The target is a C-type lysozyme inhibitor domain-containing protein from Aureimonas.

Target sequence: MYRLFAAAILLAPVAASAAPVELDLPGQVQRTSVAYSCSDGVDRTADYINVGENSLAVVDIDGAPIVFVNVMSGSGARYAARQYVWWSKGDSVTLSDEMKTDDAPVTCTQKKA

Starting nanobody binder, numbered sequentially along the chain: QVQLVESGGGLVQAGGSLRLSCAASGSTFRVLTMGWYRQAPGKQRELVAVITESGDTFYADSVEGRSTISSDNAKNTVYLQLSSLKPEDTAVYYCNAVYRSPRNSRKSDYYWGQGTQVTVSS

Co-folded model of the target and the binder:
């Protein structure tokens, strides 16, 4: 009469690595990283990626990098993702939540090197 | 404590202009941002214009091209010039200022004025 002892195999979670995404866009890639000090006390970095007529900004929102797409503006460069708008002009940015229009936007100023 | 006092509101005919003023008092701290907001009856308060510490200006689409925000640092005052006024611009206009918190240099303190009424007649 044999008793079977089941050995428990502890599977450590495998951390998911970032998978690159490749887009075939016409033009040369220009990428600029800009650091900001913001009015909510959060320092942010925006990666601006320009390829021909395509313009993107990658900005951390709540700890996750979010891709913003350039949209029409009367001045500066306005980028949108989900309910968020990242609007850059001169040395300044406003970050707003279009679902919370009663709140003052977060304002950011480019950090000096 | 910072106090913000708006002035320059009133009754104006459509197509007219107004200059709103907001005087800040009671603070020795560096201002980060000053702005103007408005609230029409039954609506949420909305941004009109913002001026940052570096002097950059941002405008809501509804007032772009017919408004100018400016500041006079010597007088601790921010202005909003509105032109080509429409009945839809009727609202209470509020001044807002954001300062670096004296208790935590990574925090900001937000101040609001009492509001000034702008009424645009047709």
């Amino acid at each position: 009469m044999y008793r079977l002892f089941a050995a428990a195999i502890l599977l450590a979670p495998v951390a998911a690595s970032a998978a690159p995404v490749e887009l075939d866009l016409p033009g040369q890639v220009q990428r600029t990283s800009v650091a900001y000090s913001c009015s909510d006390g959060v320092d942010r970095t925006a990666d601006y990626i320009n390829v021909g007529e395509n313009s993107l900004a990658v900005v951390d929102i709540d700890g996750a990098p979010i891709v913003f797409v350039n949209v029409m503006s009367g001045s500066g460069a306005r980028y949108a993702a989900r309910q968020y708008v990242w609007w850059s002009k001169g040395d300044s940015v406003t970050l707003s939540d279009e679902m919370k229009t009663d709140d003052a936007p977060v304002t950011c100023t480019q950090k000096k090197a | 404590q910072v106090q913000l006092v708006e002035s320059g509101g009133g009754l104006v005919q459509a197509g007219g202009s107004l200059r709103l003023s907001c005087a800040a008092s009671g603070s020795t701290f560096r201002v980060l941002t000053m702005g103007w907001y408005r609230q029409a009856p039954g609506k949420q308060r909305e941004l009109v214009a913002v001026i940052t510490e570096s002097g950059d200006t941002f405008y809501a689409d509804s007032v772009e091209g017919r408004s100018t925000i400016s500041s006079d640092n010597a007088k601790n005052t921010v202005y909003l010039q509105l032109s080509s006024l429409k009945p839809e611009d009727t609202a209470v206009y509020y001044c807002n200022a954001v300062y670096r918190s004296p208790r935590n240099s990574r925090k900001s303190d937000y101040y609001w004025g009492q509001g000034t009424q702008v009424t645009v007649s047709s």

All structures and binding outcomes here are computed predictions, not measurements.

The first mutant carries T33Y, E53N and F58Y. The binder's Thr33 (CDR1) hydrogen-bonds to target Thr107. In CDR2, Glu53 grazes target Thr109, and Phe58 rests on target Trp87, Lys89, Ser92, Val93 and Thr94. Is the effect on predicted affinity positive, negative, or null?

Result: Strongly negative, so the starting design remains the baseline. No reliable pose emerges. Tyrosine may be too bulky to replace Thr33, though the mutations cannot be judged separately.

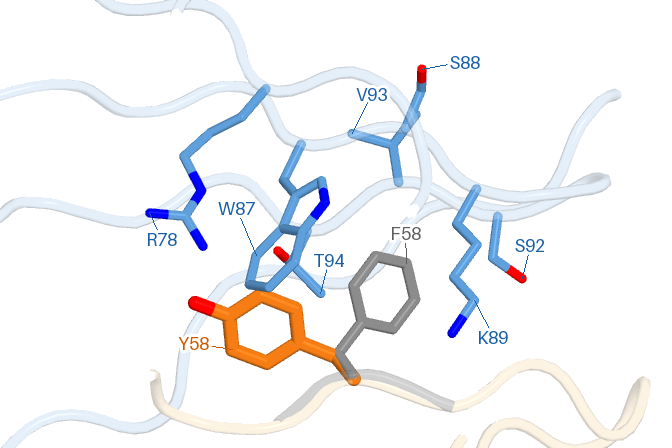
F58Y overlaid on the baseline pose near target Trp87 and Lys89, with the old side chain gray, the new orange and target residues blue. These views use one predicted model apiece and draw its polar contacts as dashes; the discussion ignores those that don't recur across predictions.

Take L32V, F58M and Y110I. Leu32 (CDR1) leans on target Ser39, Phe58 covers the target's Trp87 patch, and Tyr110 (CDR3) lies against target Ala104. Is predicted binding better or worse than the baseline's?

Result: Much worse. The complex is too uncertain to read. Removing both aromatic rings and shortening Leu32 plausibly leaves too little packing surface.

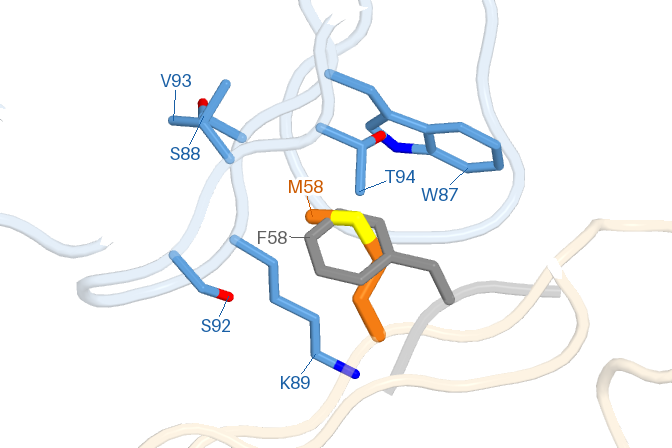
F58M beside target Trp87, Lys89 and Val93.

Consider T33Y, T57P and R100F. Thr33 bonds to target Thr107, the backbone of Thr57 (CDR2) hydrogen-bonds to target Lys89, and Arg100 (CDR3) brushes target Cys38. Do these mutations sacrifice predicted binding strength?

Result: Yes, heavily. The binder finds no dependable placement. Proline lacks an amide hydrogen and restricts the backbone, which could disturb the Lys89 bond, but T33Y is also a suspect.

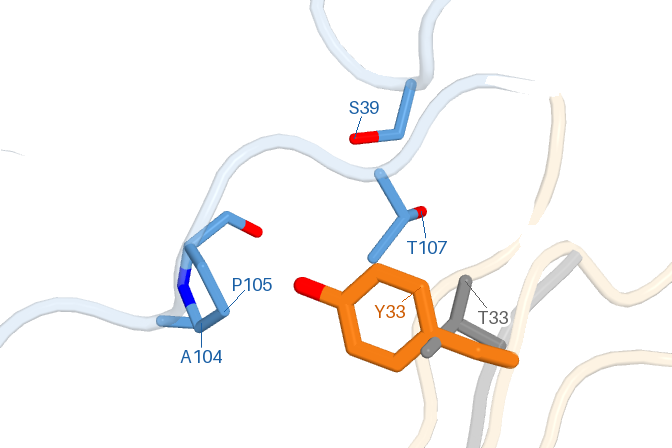
T33Y overlaid on the baseline pose near target Pro105 and Thr107.

S54K, T57Q and F58H all fall in CDR2. Ser54 hydrogen-bonds to target Ser92, Thr57 bonds to target Lys89, and Phe58 packs across both. Might you tell me whether this makes a weaker predicted binder?

Result: Yes, a weaker binder. Its position on the target is uncertain. A long lysine probably cannot reproduce serine's close hydrogen bond, and histidine offers a more polar packing face.

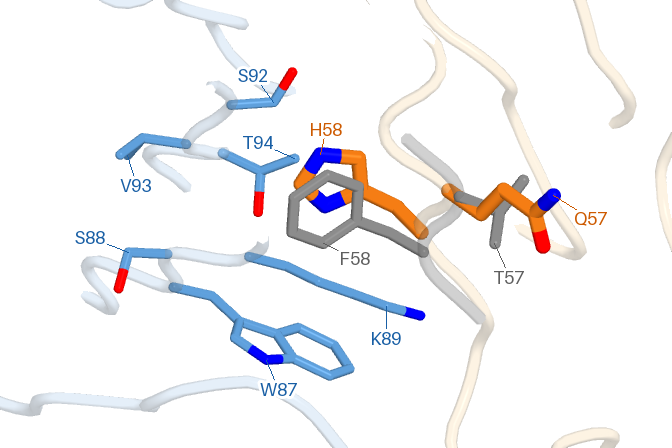
F58H and T57Q overlaid on the baseline pose near target Trp87 and Lys89.

Another mutant combines F58L, V98I and R106I. Phe58 sits on the target's Trp87 patch, while in CDR3 Val98 skims target Ser39 and Arg106 skims target Asp40 and Gly41. What is your verdict: a help, a hindrance, or neither for predicted binding?

Result: A major hindrance. No trustworthy complex forms. Leucine may cover less of the patch, and Ile106 removes a positive charge near an acidic target residue.

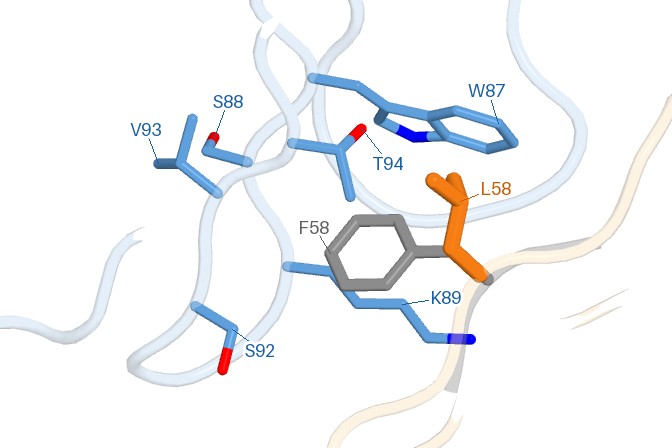
F58L overlaid on the baseline pose near target Trp87 and Val93.

Now take D56I, F58P and Y59H, in CDR2. Asp56 hydrogen-bonds to the target's Ser92 side chain and the backbone of Asp91 and Ser92. Phe58 packs against target Trp87, which Tyr59 only grazes. Is the modelled effect on affinity positive, negative, or null?

Result: Negative. The pose is unresolved. Isoleucine cannot make aspartate's side-chain hydrogen bonds, and proline may distort the binder's strand.

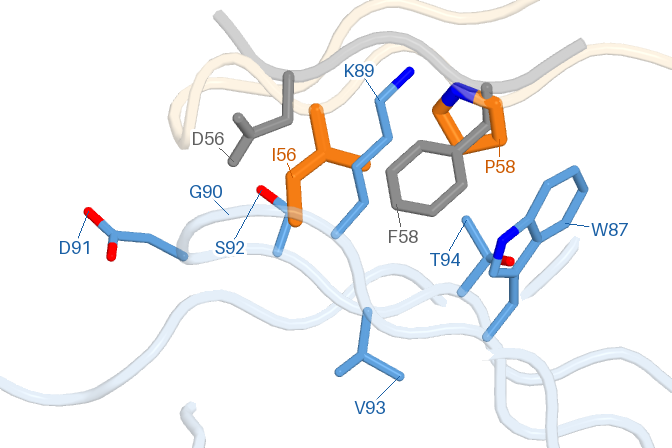
F58P and D56I overlaid on the baseline pose near target Trp87, Asp91 and Ser92.

Consider L32I, S54T and V98Q. Leu32 packs against target Ser39, Val98 lightly touches it, and Ser54 bonds to target Ser92. Tell me whether predicted binding ends up better or worse.

Result: Better, and this mutant becomes the baseline. Gln98 hydrogen-bonds to target Thr107 and the backbone of Pro105. Thr54 keeps the Ser92 bond, while Ile32 has no stable contact. Elsewhere, Arg106 gains hydrogen bonds to target Gly41, and Phe58 reaches target Ser88. Glutamine's reach and polar tip probably contribute, although no mutant isolates it.

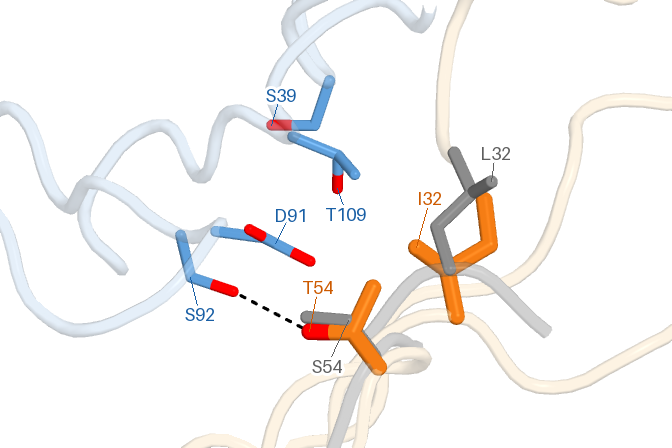
S54T and L32I with target Ser39 and Ser92.

The next mutant has T33Y, T52Q and T57D. Thr33 bonds to target Thr107, Thr52 (CDR2) bonds to and packs against target Ser92, and Thr57 bonds to target Lys89. Is predicted strength sacrificed?

Result: Yes, severely. No credible pose is found. Every mutant containing Tyr33 fares badly, which suggests crowding near Thr107, though it never appears alone.

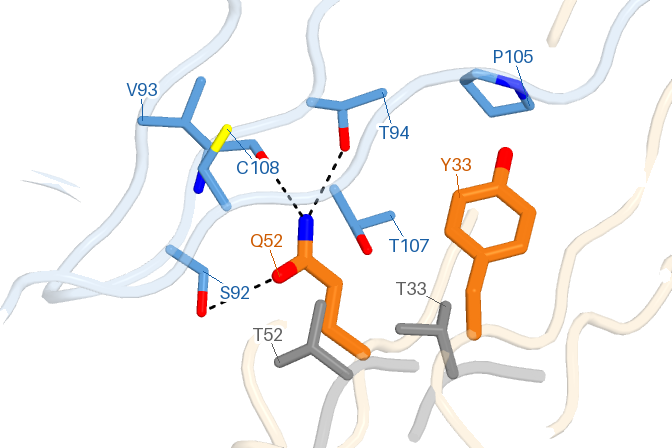
T52Q and T33Y near target Ser92 and Thr107.

Take T57D, F58D and N96F. Thr57 holds target Lys89 through its backbone, Phe58 covers the target's Trp87 patch, and Asn96 (CDR3) brushes target Ala104. Could you tell me if the binder is expected to weaken?

Result: Yes, greatly. Its placement is unreliable. Despite the nearby Lys89, putting a charged aspartate against the target's tryptophan and valine is probably costly.

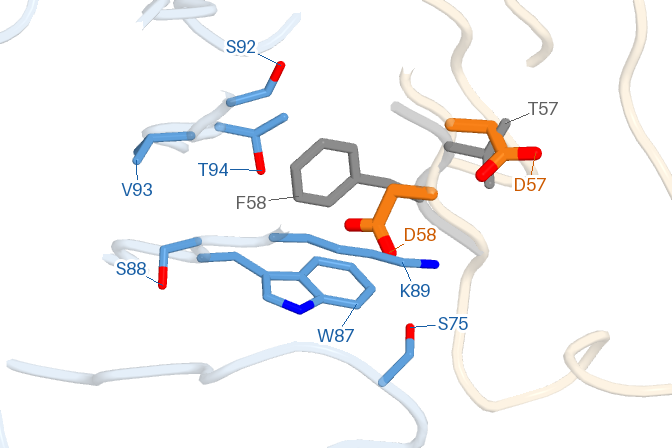
F58D and T57D overlaid on the baseline pose near target Trp87 and Lys89.

Consider T33L, T54S and F58R. Thr33 and Thr54 bond to target Thr107 and Ser92 respectively, and Phe58 packs on target Trp87 and Lys89. Are these a help, a hindrance, or neither for computed binding?

Result: A large hindrance. The complex is poorly defined. Leucine gives up the Thr107 hydrogen bond, and arginine may be repelled by Lys89.

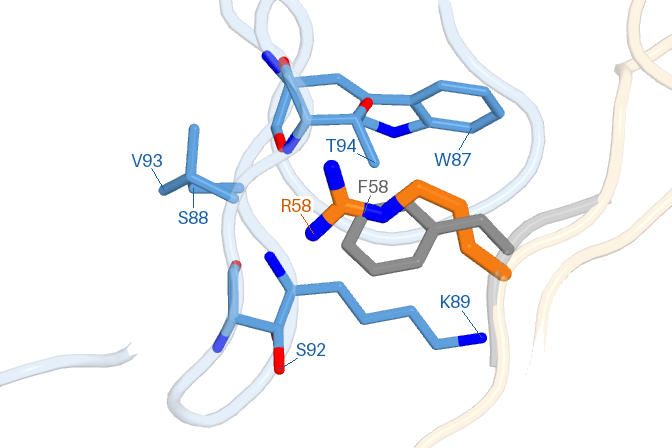
F58R overlaid on the baseline pose near target Trp87 and Lys89.

Pair T33L and T54S with F58I instead, altering the same contacts with target Thr107, Ser92 and the Trp87 patch. Is the effect on predicted affinity positive, negative, or null?

Result: Strongly negative, again without a settled pose. Arginine's charge therefore seems not to be the whole explanation. Both mutants may lose a hydrogen bond and aromatic packing without compensation.

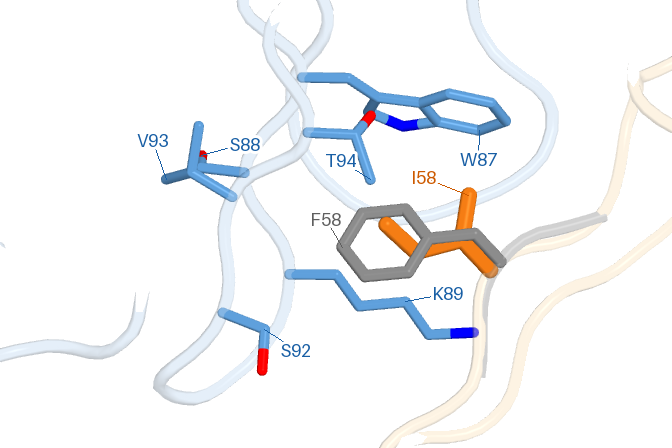
F58I overlaid on the baseline pose near target Trp87 and Val93.

Now combine T33L, T52F and F58I. Thr33 bonds to target Thr107, Thr52 bonds to target Ser92, and Phe58 spans the target's Trp87 to Thr94 patch. Is modelled binding better or worse than the baseline's?

Result: Better, giving a new baseline. Phe52 packs against target Ser92, Val93, Thr94 and Thr107, Ile58 against Trp87 and Lys89, and Leu33 and Ile32 against Thr107. Asp56 now leans on target Lys89, and Tyr59's backbone bonds to target Ser75. Asp56 loses its bond to the Ser92 backbone, and Asp61 its salt bridge to target Arg78.

This mutant differs from the previous one only in having Phe52 and keeping Thr54. The new ring probably makes the difference, taking over surface that Phe58 used to cover.

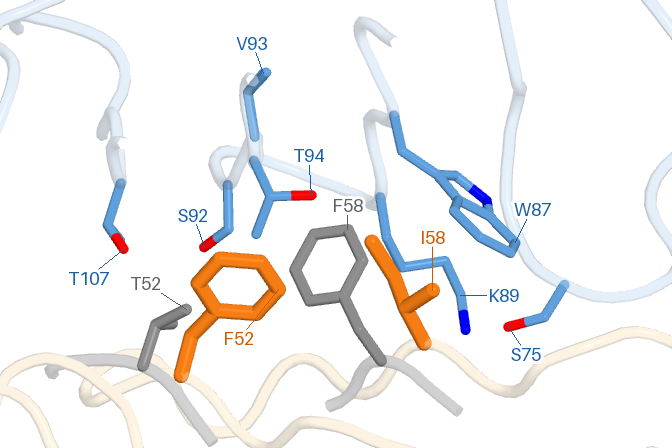
F58I and T52F with target Trp87, Lys89, Val93 and Thr107.

Take E53D, Y99F and K107G. Glu53 grazes target Thr109. In CDR3, Tyr99 has no persistent contact and Lys107 rests on target Asp40. Do these mutations sacrifice predicted strength?

Result: No, strength is roughly preserved, and the baseline stays. Asp53 and Phe99 make no lasting contact, and Gly107 just brushes target Ser39. The lysine's contact seems dispensable.

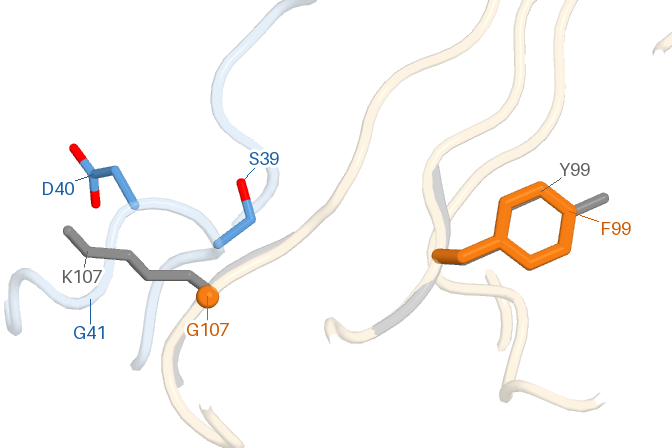
K107G and Y99F with target Ser39 and Asp40.

Consider I32Y, T57L and R106L. Ile32 packs against target Thr107, and Thr57 bonds to target Lys89. Arg106 hydrogen-bonds to the target's Gly41 backbone and forms a salt bridge with Asp43. I wonder, is this a weaker predicted binder?

Result: Yes, far weaker. No convincing pose remains. Leucine cannot form the salt bridge, and tyrosine may crowd Thr107.

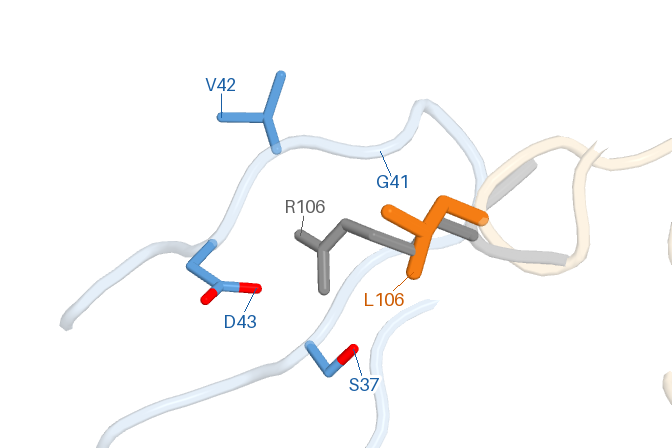
R106L overlaid on the baseline pose near target Gly41 and Asp43.

Another mutant has E53D, S105D and K107G. Glu53 skims target Thr109, Ser105 (CDR3) has no regular partner, and Lys107 lies against target Asp40. Your verdict on predicted binding: help, hindrance, or neither?

Result: Neither, really, so the baseline stays. Asp53 grazes target Thr109, Gly107 grazes target Ser39, and Asp105 stays free. These peripheral positions apparently tolerate changes in charge.

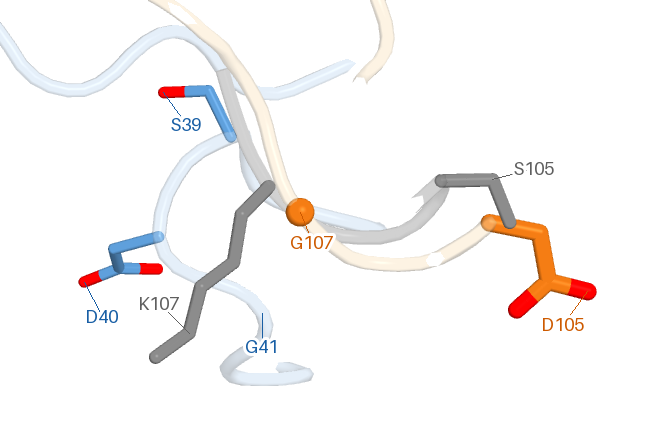
K107G and S105D with target Ser39 and Asp40.

Take I32G, R106N and Y110F. Ile32 packs against target Thr107, Arg106 engages target Gly41 and Asp43, and Tyr110 rests on target Ala104. Is the computed effect on affinity positive, negative, or null?

Result: Strongly negative. Phe110 retains the Ala104 contact, but Gly32 hardly reaches Thr107. Asn106 keeps only the backbone-to-backbone bond with Gly41. Lost packing and the loss of arginine's side-chain interactions are both plausible causes.

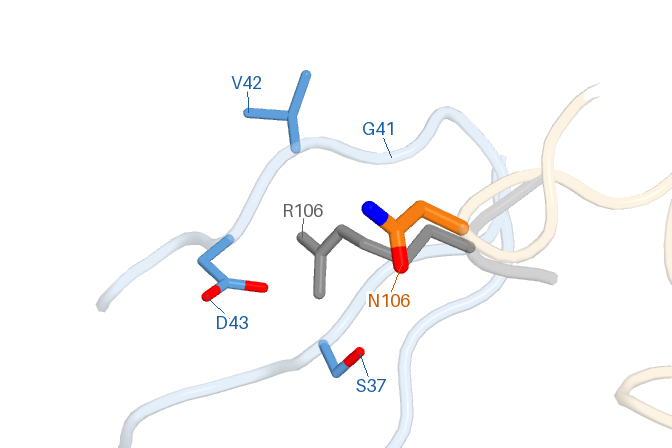
R106N near target Gly41 and Asp43.

Consider F29S, P102R and K107G. Phe29 (CDR1) and Pro102 (CDR3) have no steady target contact, while Lys107 rests on target Asp40. Is predicted binding better or worse than the baseline's?

Result: Better, and these mutations are kept. Ser29 and Arg102 make no stable contact, Gly107 brushes target Ser39, and Leu33 stops packing against target Thr107. The contacts do not explain the gain. Earlier mutants with K107G were neutral, so the other mutations may act indirectly through loop shape.

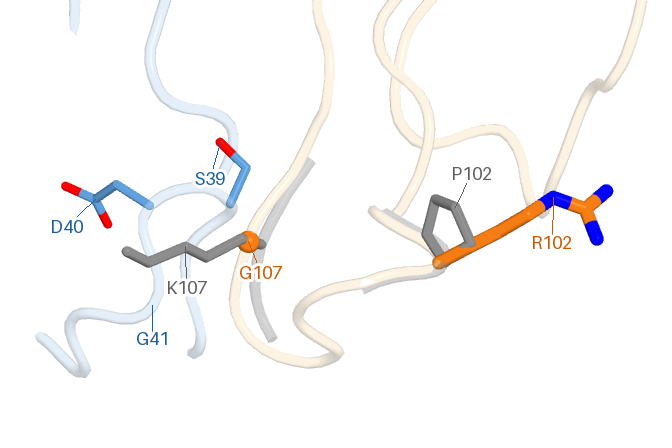
K107G and P102R with target Ser39 and Asp40.

This mutant is the best overall, with a confidently modelled interface and far better predicted binding than the start. It carries F29S, L32I, T33L, T52F, S54T, F58I, V98Q, P102R and K107G.

Final sequence: QVQLVESGGGLVQAGGSLRLSCAASGSTSRVILMGWYRQAPGKQRELVAVIFETGDTIYADSVEGRSTISSDNAKNTVYLQLSSLKPEDTAVYYCNAQYRSRRNSRGSDYYWGQGTQVTVSS

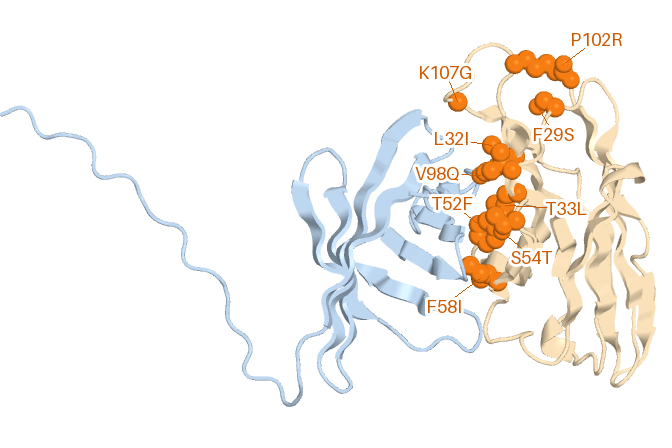
The final complex, with the target pale blue, the binder pale orange and mutated side chains as orange spheres.

The predictions favor hydrophobic cover over the target's strands: an aromatic at binder position 52 against Ser92, Val93, Thr94 and Thr107, with aliphatic side chains at 58 against Trp87 and Lys89 and at 32 against Thr107. Around these they favor polar partners: Thr54 and Asp56 for target Ser92, Gln98 for target Thr107 and Pro105, and Arg106 beside target Gly41. Thr57's backbone bond to target Lys89, Tyr110's packing on target Ala104 and framework Arg45's salt bridge to target Asp102 persist from the start. Binder positions 53, 105 and 107 look tolerant.

Since mutations came in groups, the cautions are inferences. The predictions disfavor tyrosine at 33, proline or charge at 58, replacing Thr57 or Arg106, and giving up Phe58 without another ring to cover the target's Val93 and Thr94.